# Substitutions in a minibinder against LolB

The target is the outer-membrane lipoprotein LolB from Burkholderiales.

Target sequence: MACVSLIQRLALHSLAAIAVCTGVGCAQYSGLQAKPSVDGAERWQGRIAVLVESSPKQAFSANFDLQGNSQNGQMELSTTLGTTLAQLRWSTQEAQLEAGGTTRTFPSLRELTLAAMGAELPLDALLQWLRGVPASSEGWQSDLREFESGRLNAQRLKPEPRVDLKIIMDR

Starting binder sequence: SFSIEELEEIIKEVEKNLESVKNQIKKLESDEEDDSEEKKIKLKYLKFPKKMLEVQLKDLKEELKEQQ

This is the structural model for those sequences.
Amino acid sequence: MACVSLIQRLALHSLAAIAVCTGVGCAQYSGLQAKPSVDGAERWQGRIAVLVESSPKQAFSANFDLQGNSQNGQMELSTTLGTTLAQLRWSTQEAQLEAGGTTRTFPSLRELTLAAMGAELPLDALLQWLRGVPASSEGWQSDLREFESGRLNAQRLKPEPRVDLKIIMDR
Amino acid sequence: SFSIEELEEIIKEVEKNLESVKNQIKKLESDEEDDSEEKKIKLKYLKFPKKMLEVQLKDLKEELKEQQ
Repeated sequence: MACVSLIQRLALHSLAAIAVCTGVGCAQYSGLQAKPSVDGAERWQGRIAVLVESSPKQAFSANFDLQGNSQNGQMELSTTLGTTLAQLRWSTQEAQLEAGGTTRTFPSLRELTLAAMGAELPLDALLQWLRGVPASSEGWQSDLREFESGRLNAQRLKPEPRVDLKIIMDR
Repeated sequence: SFSIEELEEIIKEVEKNLESVKNQIKKLESDEEDDSEEKKIKLKYLKFPKKMLEVQLKDLKEELKEQQ
């Protein structure tokens, strides 16, 4: 069975976008998880939810810890109990997803976010939204009306399917 | 944290996703005469997402419980 493209498309259509393999449940969050901010590096922590209006619908939710910018950065996705679901790392040369003790490389940050969270996210615009700046991104609308209370919503209206993004930032 | 209403909405959608995956697995497994490699690959690609949805659902439900 050498060709998996058809089967991948049929079997992975809605569900392969959920990016977490069987992970190692490890509480590595005590004191040793200090991630210092350096000049030019920004850090955000909070809760993210991604809802994709596909058929069937897709939903993803996790705690996140995001550092860097669209050219170089990292994001940890975890449960509220502290289990790491995935580690995302990107640079100008590659985008990587570490989950379940394996590492997968992707050609772009958008494909990395699709694999990890179920939707292609416009990280350039997202980082501006996290600063409270209403940056434009094709097909997306942001809602920053509750930004001062730590809430950010955005929607991709085109192309279909619609994607709903909700972020709650830690204070 | 998400509000109770937001958590309930997300939980509802994750439950629907999980039910859809379970039904697809059930449909594939009900054809016991189909022993093709294609069927085996389809089942493999459904069982990982099923497990991940179960983990997320458990986490979301615990978060909801803690807010009540």

All structures here are computed, so read every effect on binding as a prediction rather than a measurement.

## Helix 2 of the binder

Step 1 makes Q56W+E63P in helix 2 of the starting design, which is the first running best. That design has no reliable placement on LolB, so neither old residue has known partners. In a word, predicted binding with Q56W+E63P is worse. The variant cannot be placed reliably either. Proline tends to break helices and tryptophan needs a lot of room, but we cannot tell which substitution is responsible.

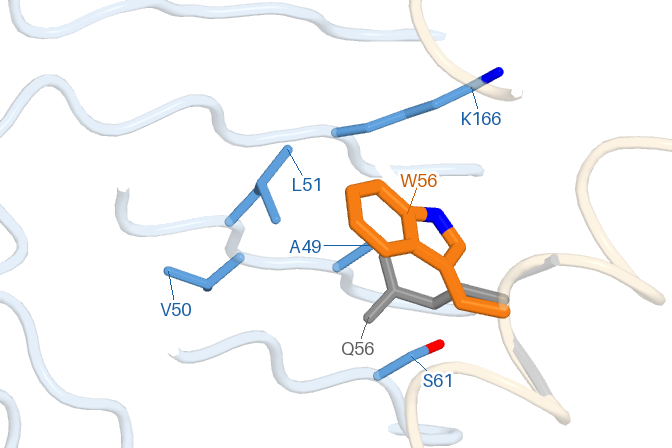
Q56W near target A49, L51, S61 and K166, with the old binder laid onto the new pose, the old side chain gray, the new one orange and target residues blue. Here and below, any dashes link polar atoms that lie close in one sampled model; only those that persist from model to model count as bonds in the text.

Step 2 tries P49E+Q56E, at two helix 2 positions whose contacts are undefined. When binding is evaluated, the pair is predicted to hurt it. The pose stays uncertain. Removing a proline may change the shape of the helix, and the glutamates add negative charge; either could matter.

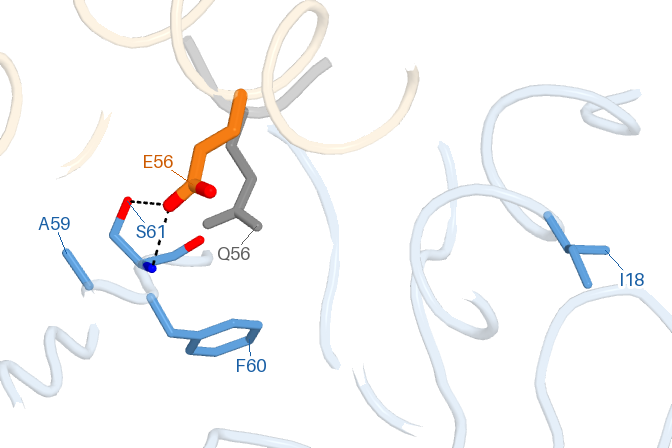
Q56E with target I18, A59, F60 and S61.

Step 3, D59F, exchanges a small acid in helix 2, with no assignable partner, for an aromatic ring. D59F appears detrimental to modelled binding. No trustworthy contacts emerge, so we can only suspect that this position prefers something small or polar.

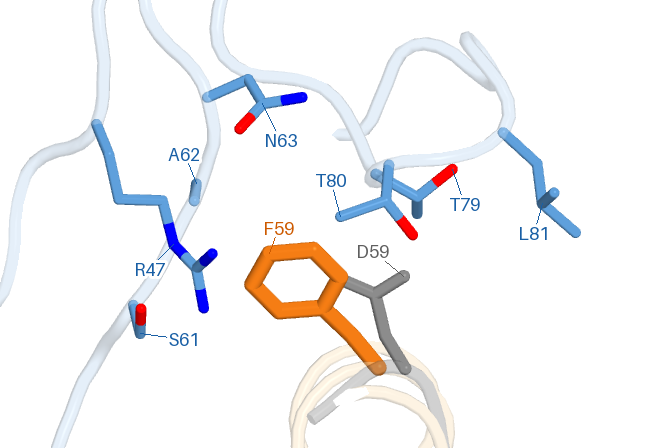
D59F with target R47, N63, T79, T80 and L81.

Step 4 changes the same aspartate to its amide, D59N. The predicted outcome is a less stable complex with the target, again without a settled pose. Asparagine keeps nearly the same size and shape, which suggests that the charge or hydrogen-bonding pattern of the carboxylate matters.

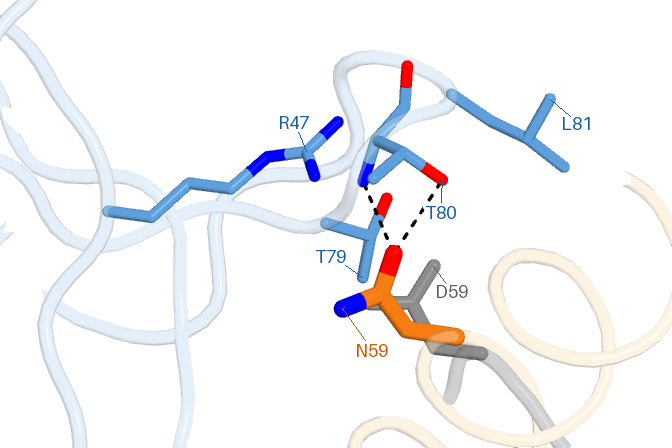
D59N with target R47, T79, T80 and L81.

## Both helices and the N-terminal loop

Step 5 makes the opposite exchange, N17D, in helix 1, where the asparagine's partners are unresolved. The one-word prediction for N17D is worse. There are no dependable contacts to explain it. Aspartate adds a charge and gives up the amide's ability to donate hydrogen bonds, and either change may be the cost.

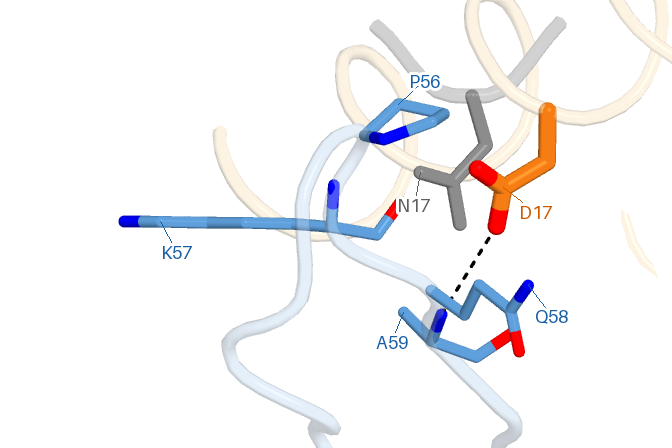
N17D with target P56, K57, Q58 and A59.

Step 6, E38F+Q56F, puts aromatic rings in place of two polar helix 2 residues with unknown contacts. On evaluation, the pair hurts computed binding. The binder still finds no clear site. Adding hydrophobic surface seems insufficient in itself, although the effects of the two rings cannot be separated.

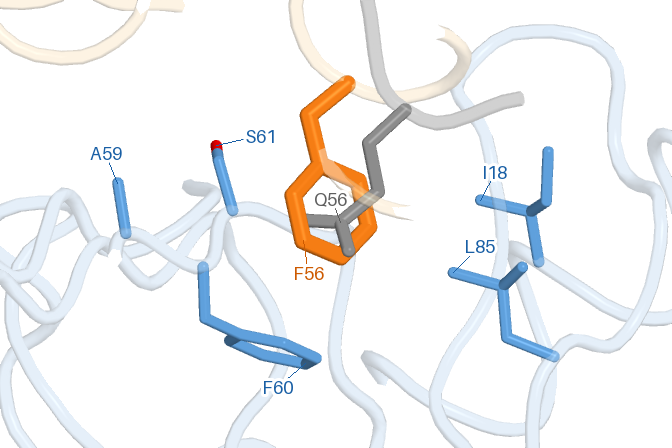
Q56F with target A59, F60, S61 and L85.

Step 7, F2Y, adds a hydroxyl to a ring in the binder's N-terminal loop, whose position against LolB is undetermined. F2Y appears to weaken predicted binding. The tyrosine has no firm contacts to inspect. A hydroxyl is costly to bury without a partner, but that explanation is a guess here.

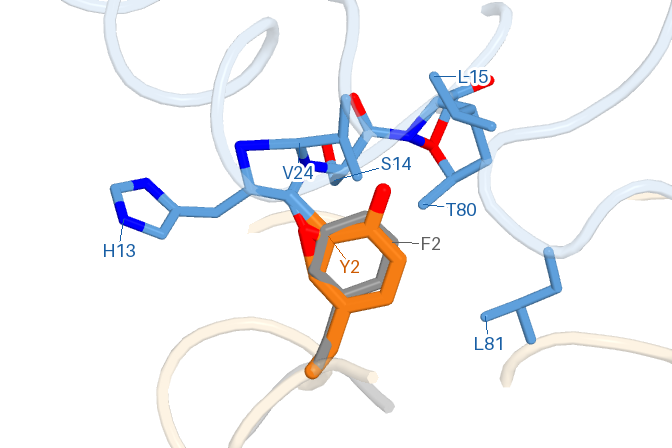
F2Y near target H13, L15, T80 and L81, with the old binder laid onto the new pose.

Step 8 makes N17T+K42I, placing a β-branched residue in each helix at positions with no established partners. The predicted outcome is a complex of about the same stability, so the pair is not kept. The pose remains unresolved. Both substitutions may be harmless, or their effects may cancel.

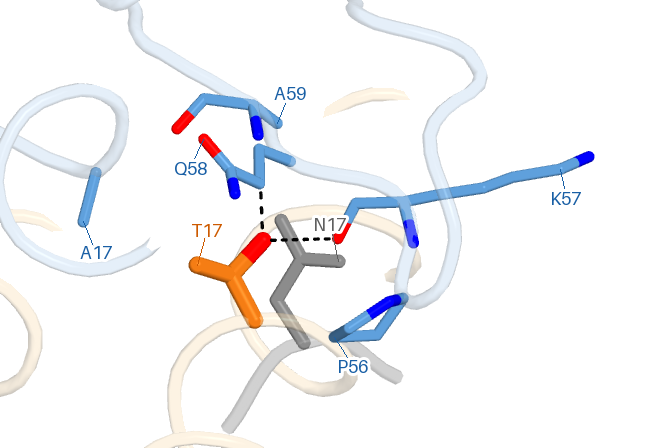
N17T with target P56, K57, Q58 and A59.

## Around binder positions 55 to 59

Step 9, D59Q, replaces the helix 2 aspartate, whose contacts are still undefined, with a longer, neutral side chain. Summed up in a word, expected binding is worse. No secure pose results. Since a ring and both amides all fare worse than aspartate, the position seems to favor the short acid.

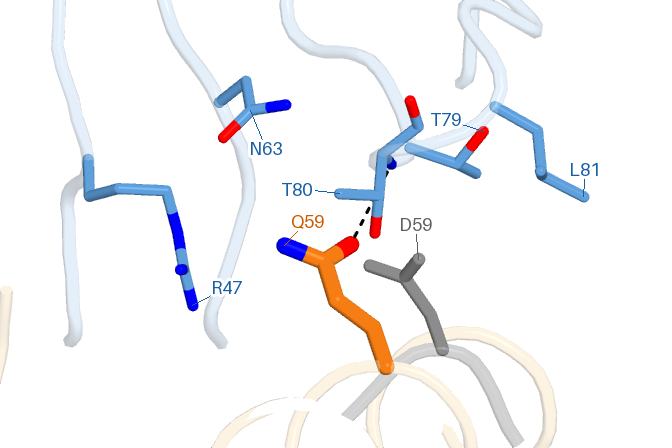
D59Q with target R47, N63, T79, T80 and L81.

Step 10 combines that substitution with a shortened acid in helix 1, E13D+D59Q; neither old residue has a known partner. Evaluated against the running best, the pair is predicted to hurt binding. Placement is again doubtful. D59Q could account for the loss, and E13D does not rescue it.

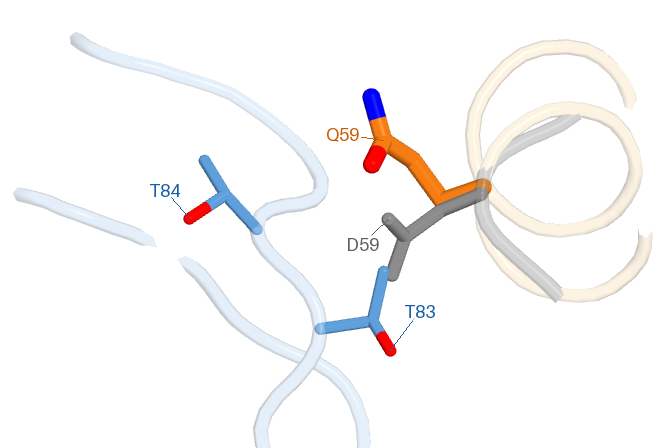
D59Q near target T83 and T84, with the old binder laid onto the new pose.

Step 11, Q56M, swaps the helix 2 glutamine, which has no defined contacts, for a nonpolar side chain of similar length. Q56M appears strongly beneficial to predicted binding, and this design becomes the running best. The binder now has a credible pose, with M56 lying against target F60 and S61 on a strand. A likely reason is that slim, flexible methionine fits this surface without burying a polar amide. Tryptophan and phenylalanine may be too bulky here and glutamate too polar, though each of those was tried only alongside a second substitution.

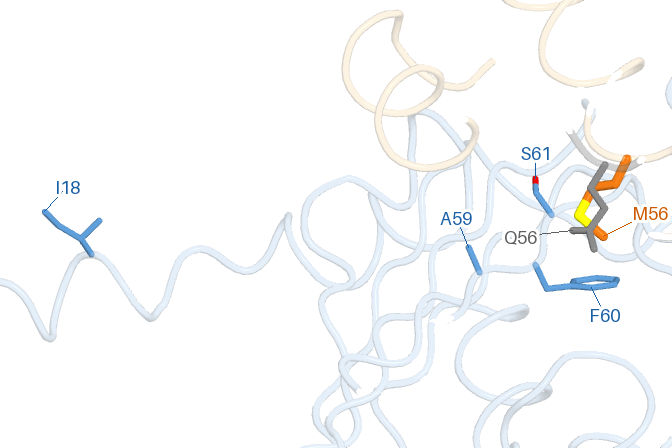
Q56M with target I18, A59, F60 and S61.

Step 12 keeps M56 and changes its neighbor with V55L. The valine rests against target L85. The predicted outcome is a much more stable complex, and V55L joins the running best. L55 touches the same target residue, so a new partner does not explain the gain. Leucine reaches farther and favors a helix more than valine does, so it may both tighten this hydrophobic contact and steady helix 2.

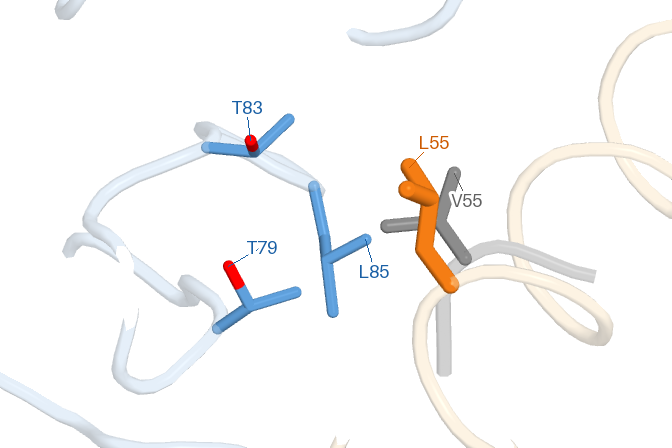
V55L with target T79, T83 and L85.

## Helix 1 and the target strands

Step 13, V14N, makes a helix 1 position polar where valine sits against target A59. In brief, modelled binding is far worse, and V14 stays. N14 still meets target A59, but binder N17 loses its hydrogen bond to the backbone of that alanine, and binder E13 loses contact with target L51. An amide probably suits this small nonpolar patch poorly and disturbs the seating of the neighboring turns of helix.

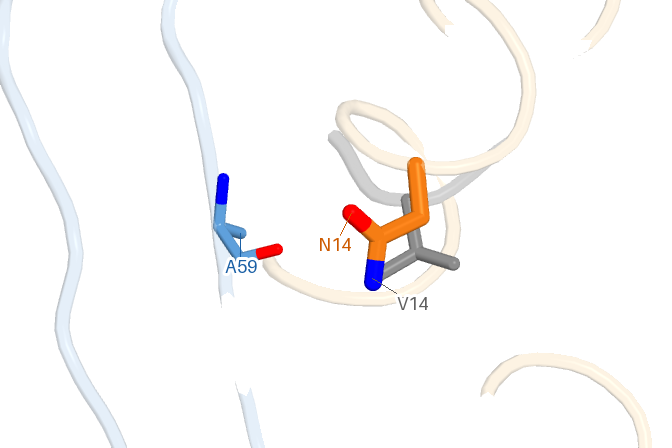
V14N with target A59.

Step 14 tries E6L. The glutamate forms salt bridges with target R151 and K166 and also lies along the lysine. In the computed evaluation, E6L neither helps nor hurts binding appreciably, so E6 is retained. L6 has no salt bridges and instead packs against target L51 and K166. Binder F2, E9 and I10 gain contacts with target I48, L51 and S61, respectively. Meanwhile, binder E13 leaves target L51, binder M56 leaves target S61, and binder N17 loses its hydrogen bond to target A59. The new packing may roughly repay what is lost.

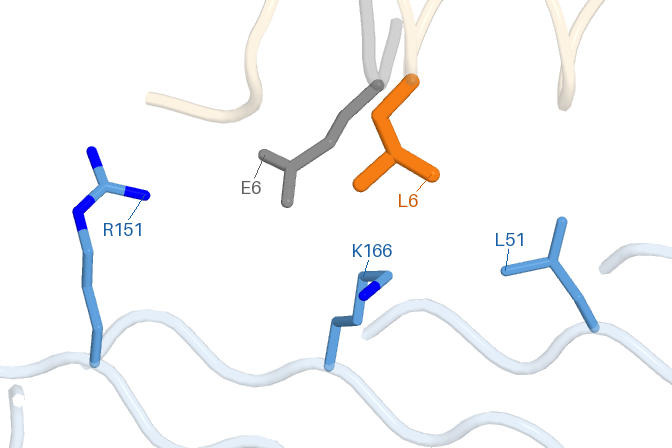
E6L with target L51, R151 and K166.

Step 15 makes E13V+F48S. E13 in helix 1 touches target L51 and K57, while F48 in helix 2 rests on target A99 and G100. The pair appears beneficial to predicted binding, and both substitutions enter the running best. V13 nestles against target K57, Q58 and A59, whereas S48 only grazes target G100. Elsewhere, binder F2 gains contact with target I48, and binder E63 loses its packing against target R47. Compact valine may fit this stretch better than glutamate, or removing the large ring may let the binder settle. Neither is tried alone, so the credit belongs to the pair.

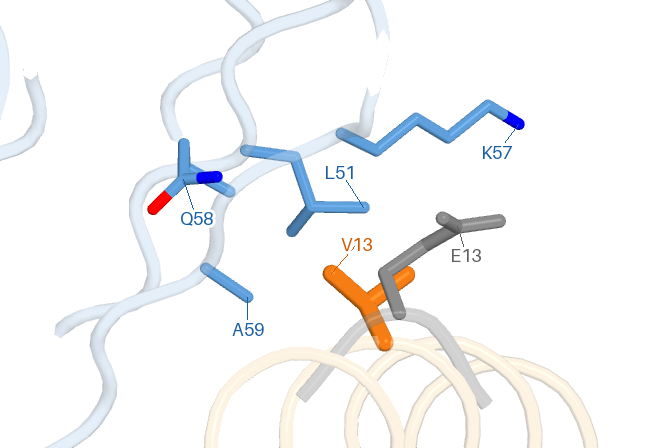
E13V with target L51, K57, Q58 and A59.

Step 16, V21P, alters a helix 1 valine that makes no consistent contact with LolB. If one word has to describe the prediction, it is neutral, and the running best is unchanged. P21 has no lasting contact either. Proline usually disturbs a helix, but any distortion here may spare the turns that meet the target.

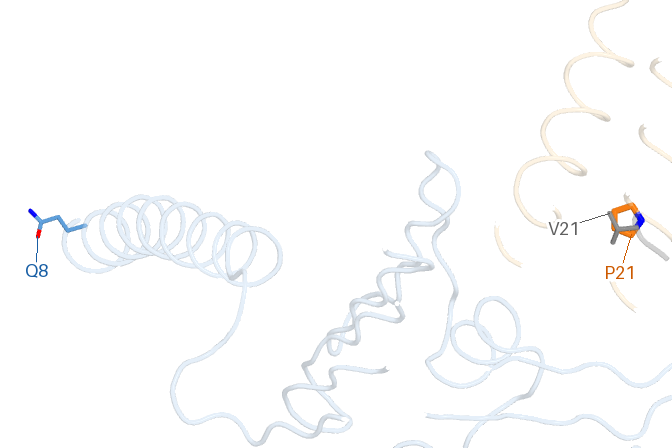
V21P with target Q8.

Step 17, E6D, shortens the acid that pairs with target R151 and K166. The predicted outcome is a complex about as stable as before, and E6 stays. D6 keeps the packing and salt bridge with target K166 but loses the bridge to target R151. Together with E6L, this suggests that even a conspicuous salt bridge can add little, perhaps because exposed charges are already well solvated by water.

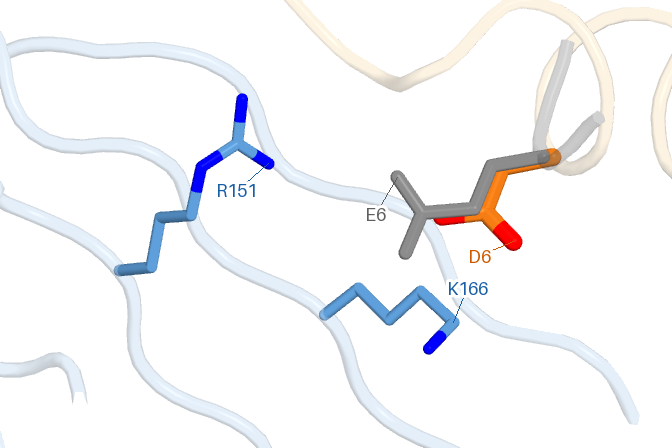
E6D with target R151 and K166.

## The whole interface

The best design overall carries E13V+F48S+V55L+Q56M. It is predicted to bind far better than the start, and its interface is modelled with confidence.

Final binder sequence: SFSIEELEEIIKVVEKNLESVKNQIKKLESDEEDDSEEKKIKLKYLKSPKKMLELMLKDLKEELKEQQ

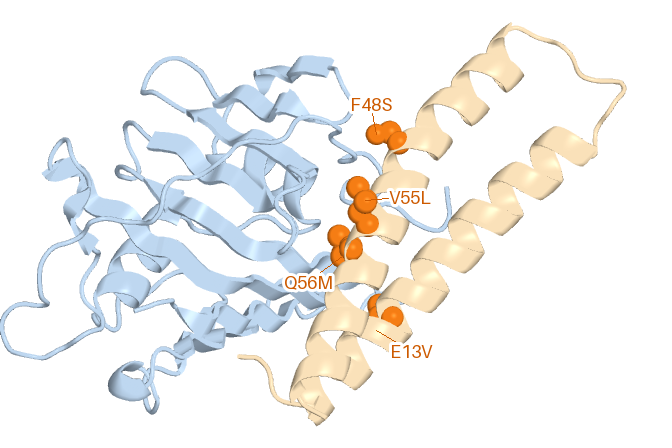
The final complex, with LolB pale blue, the binder pale orange and the side chains that differ from the start as orange spheres.

On helix 2, the predictions favor leucine at 55 against target L85 and methionine at 56 against target F60 and S61, the sources of the two large gains. Binder L60 also touches target S61, and binder E63 forms a salt bridge with target R47. Position 59 favors aspartate, which in the final model lies against target T79 and T80 and hydrogen-bonds to both the backbone and side chain of T80. That arrangement may explain the losses with phenylalanine, asparagine and glutamine, although they were tried before the binder had a reliable pose.

On helix 1, the predictions favor a small nonpolar residue at 14, against target A59. Valine at 13 extends this patch, but is supported only together with serine at 48. Binder N17 hydrogen-bonds to the backbone of target K57 and A59, a role that seems to suit a neutral polar side chain. Position 6 is more forgiving, accepting either acid or leucine. In the preceding loop, binder F2 packs among target R47, I48, A49, K166 and I168, a setting that may explain its advantage over tyrosine in the starting design.

The predictions therefore argue against an amide at binder position 14, an acid at 17, a ring hydroxyl at 2 and loss of the carboxylate at 59. They favor well-fitted, nonaromatic hydrophobic side chains at 14, 55 and 56, with short polar ones at 17 and 59, where LolB offers its backbone for hydrogen bonds.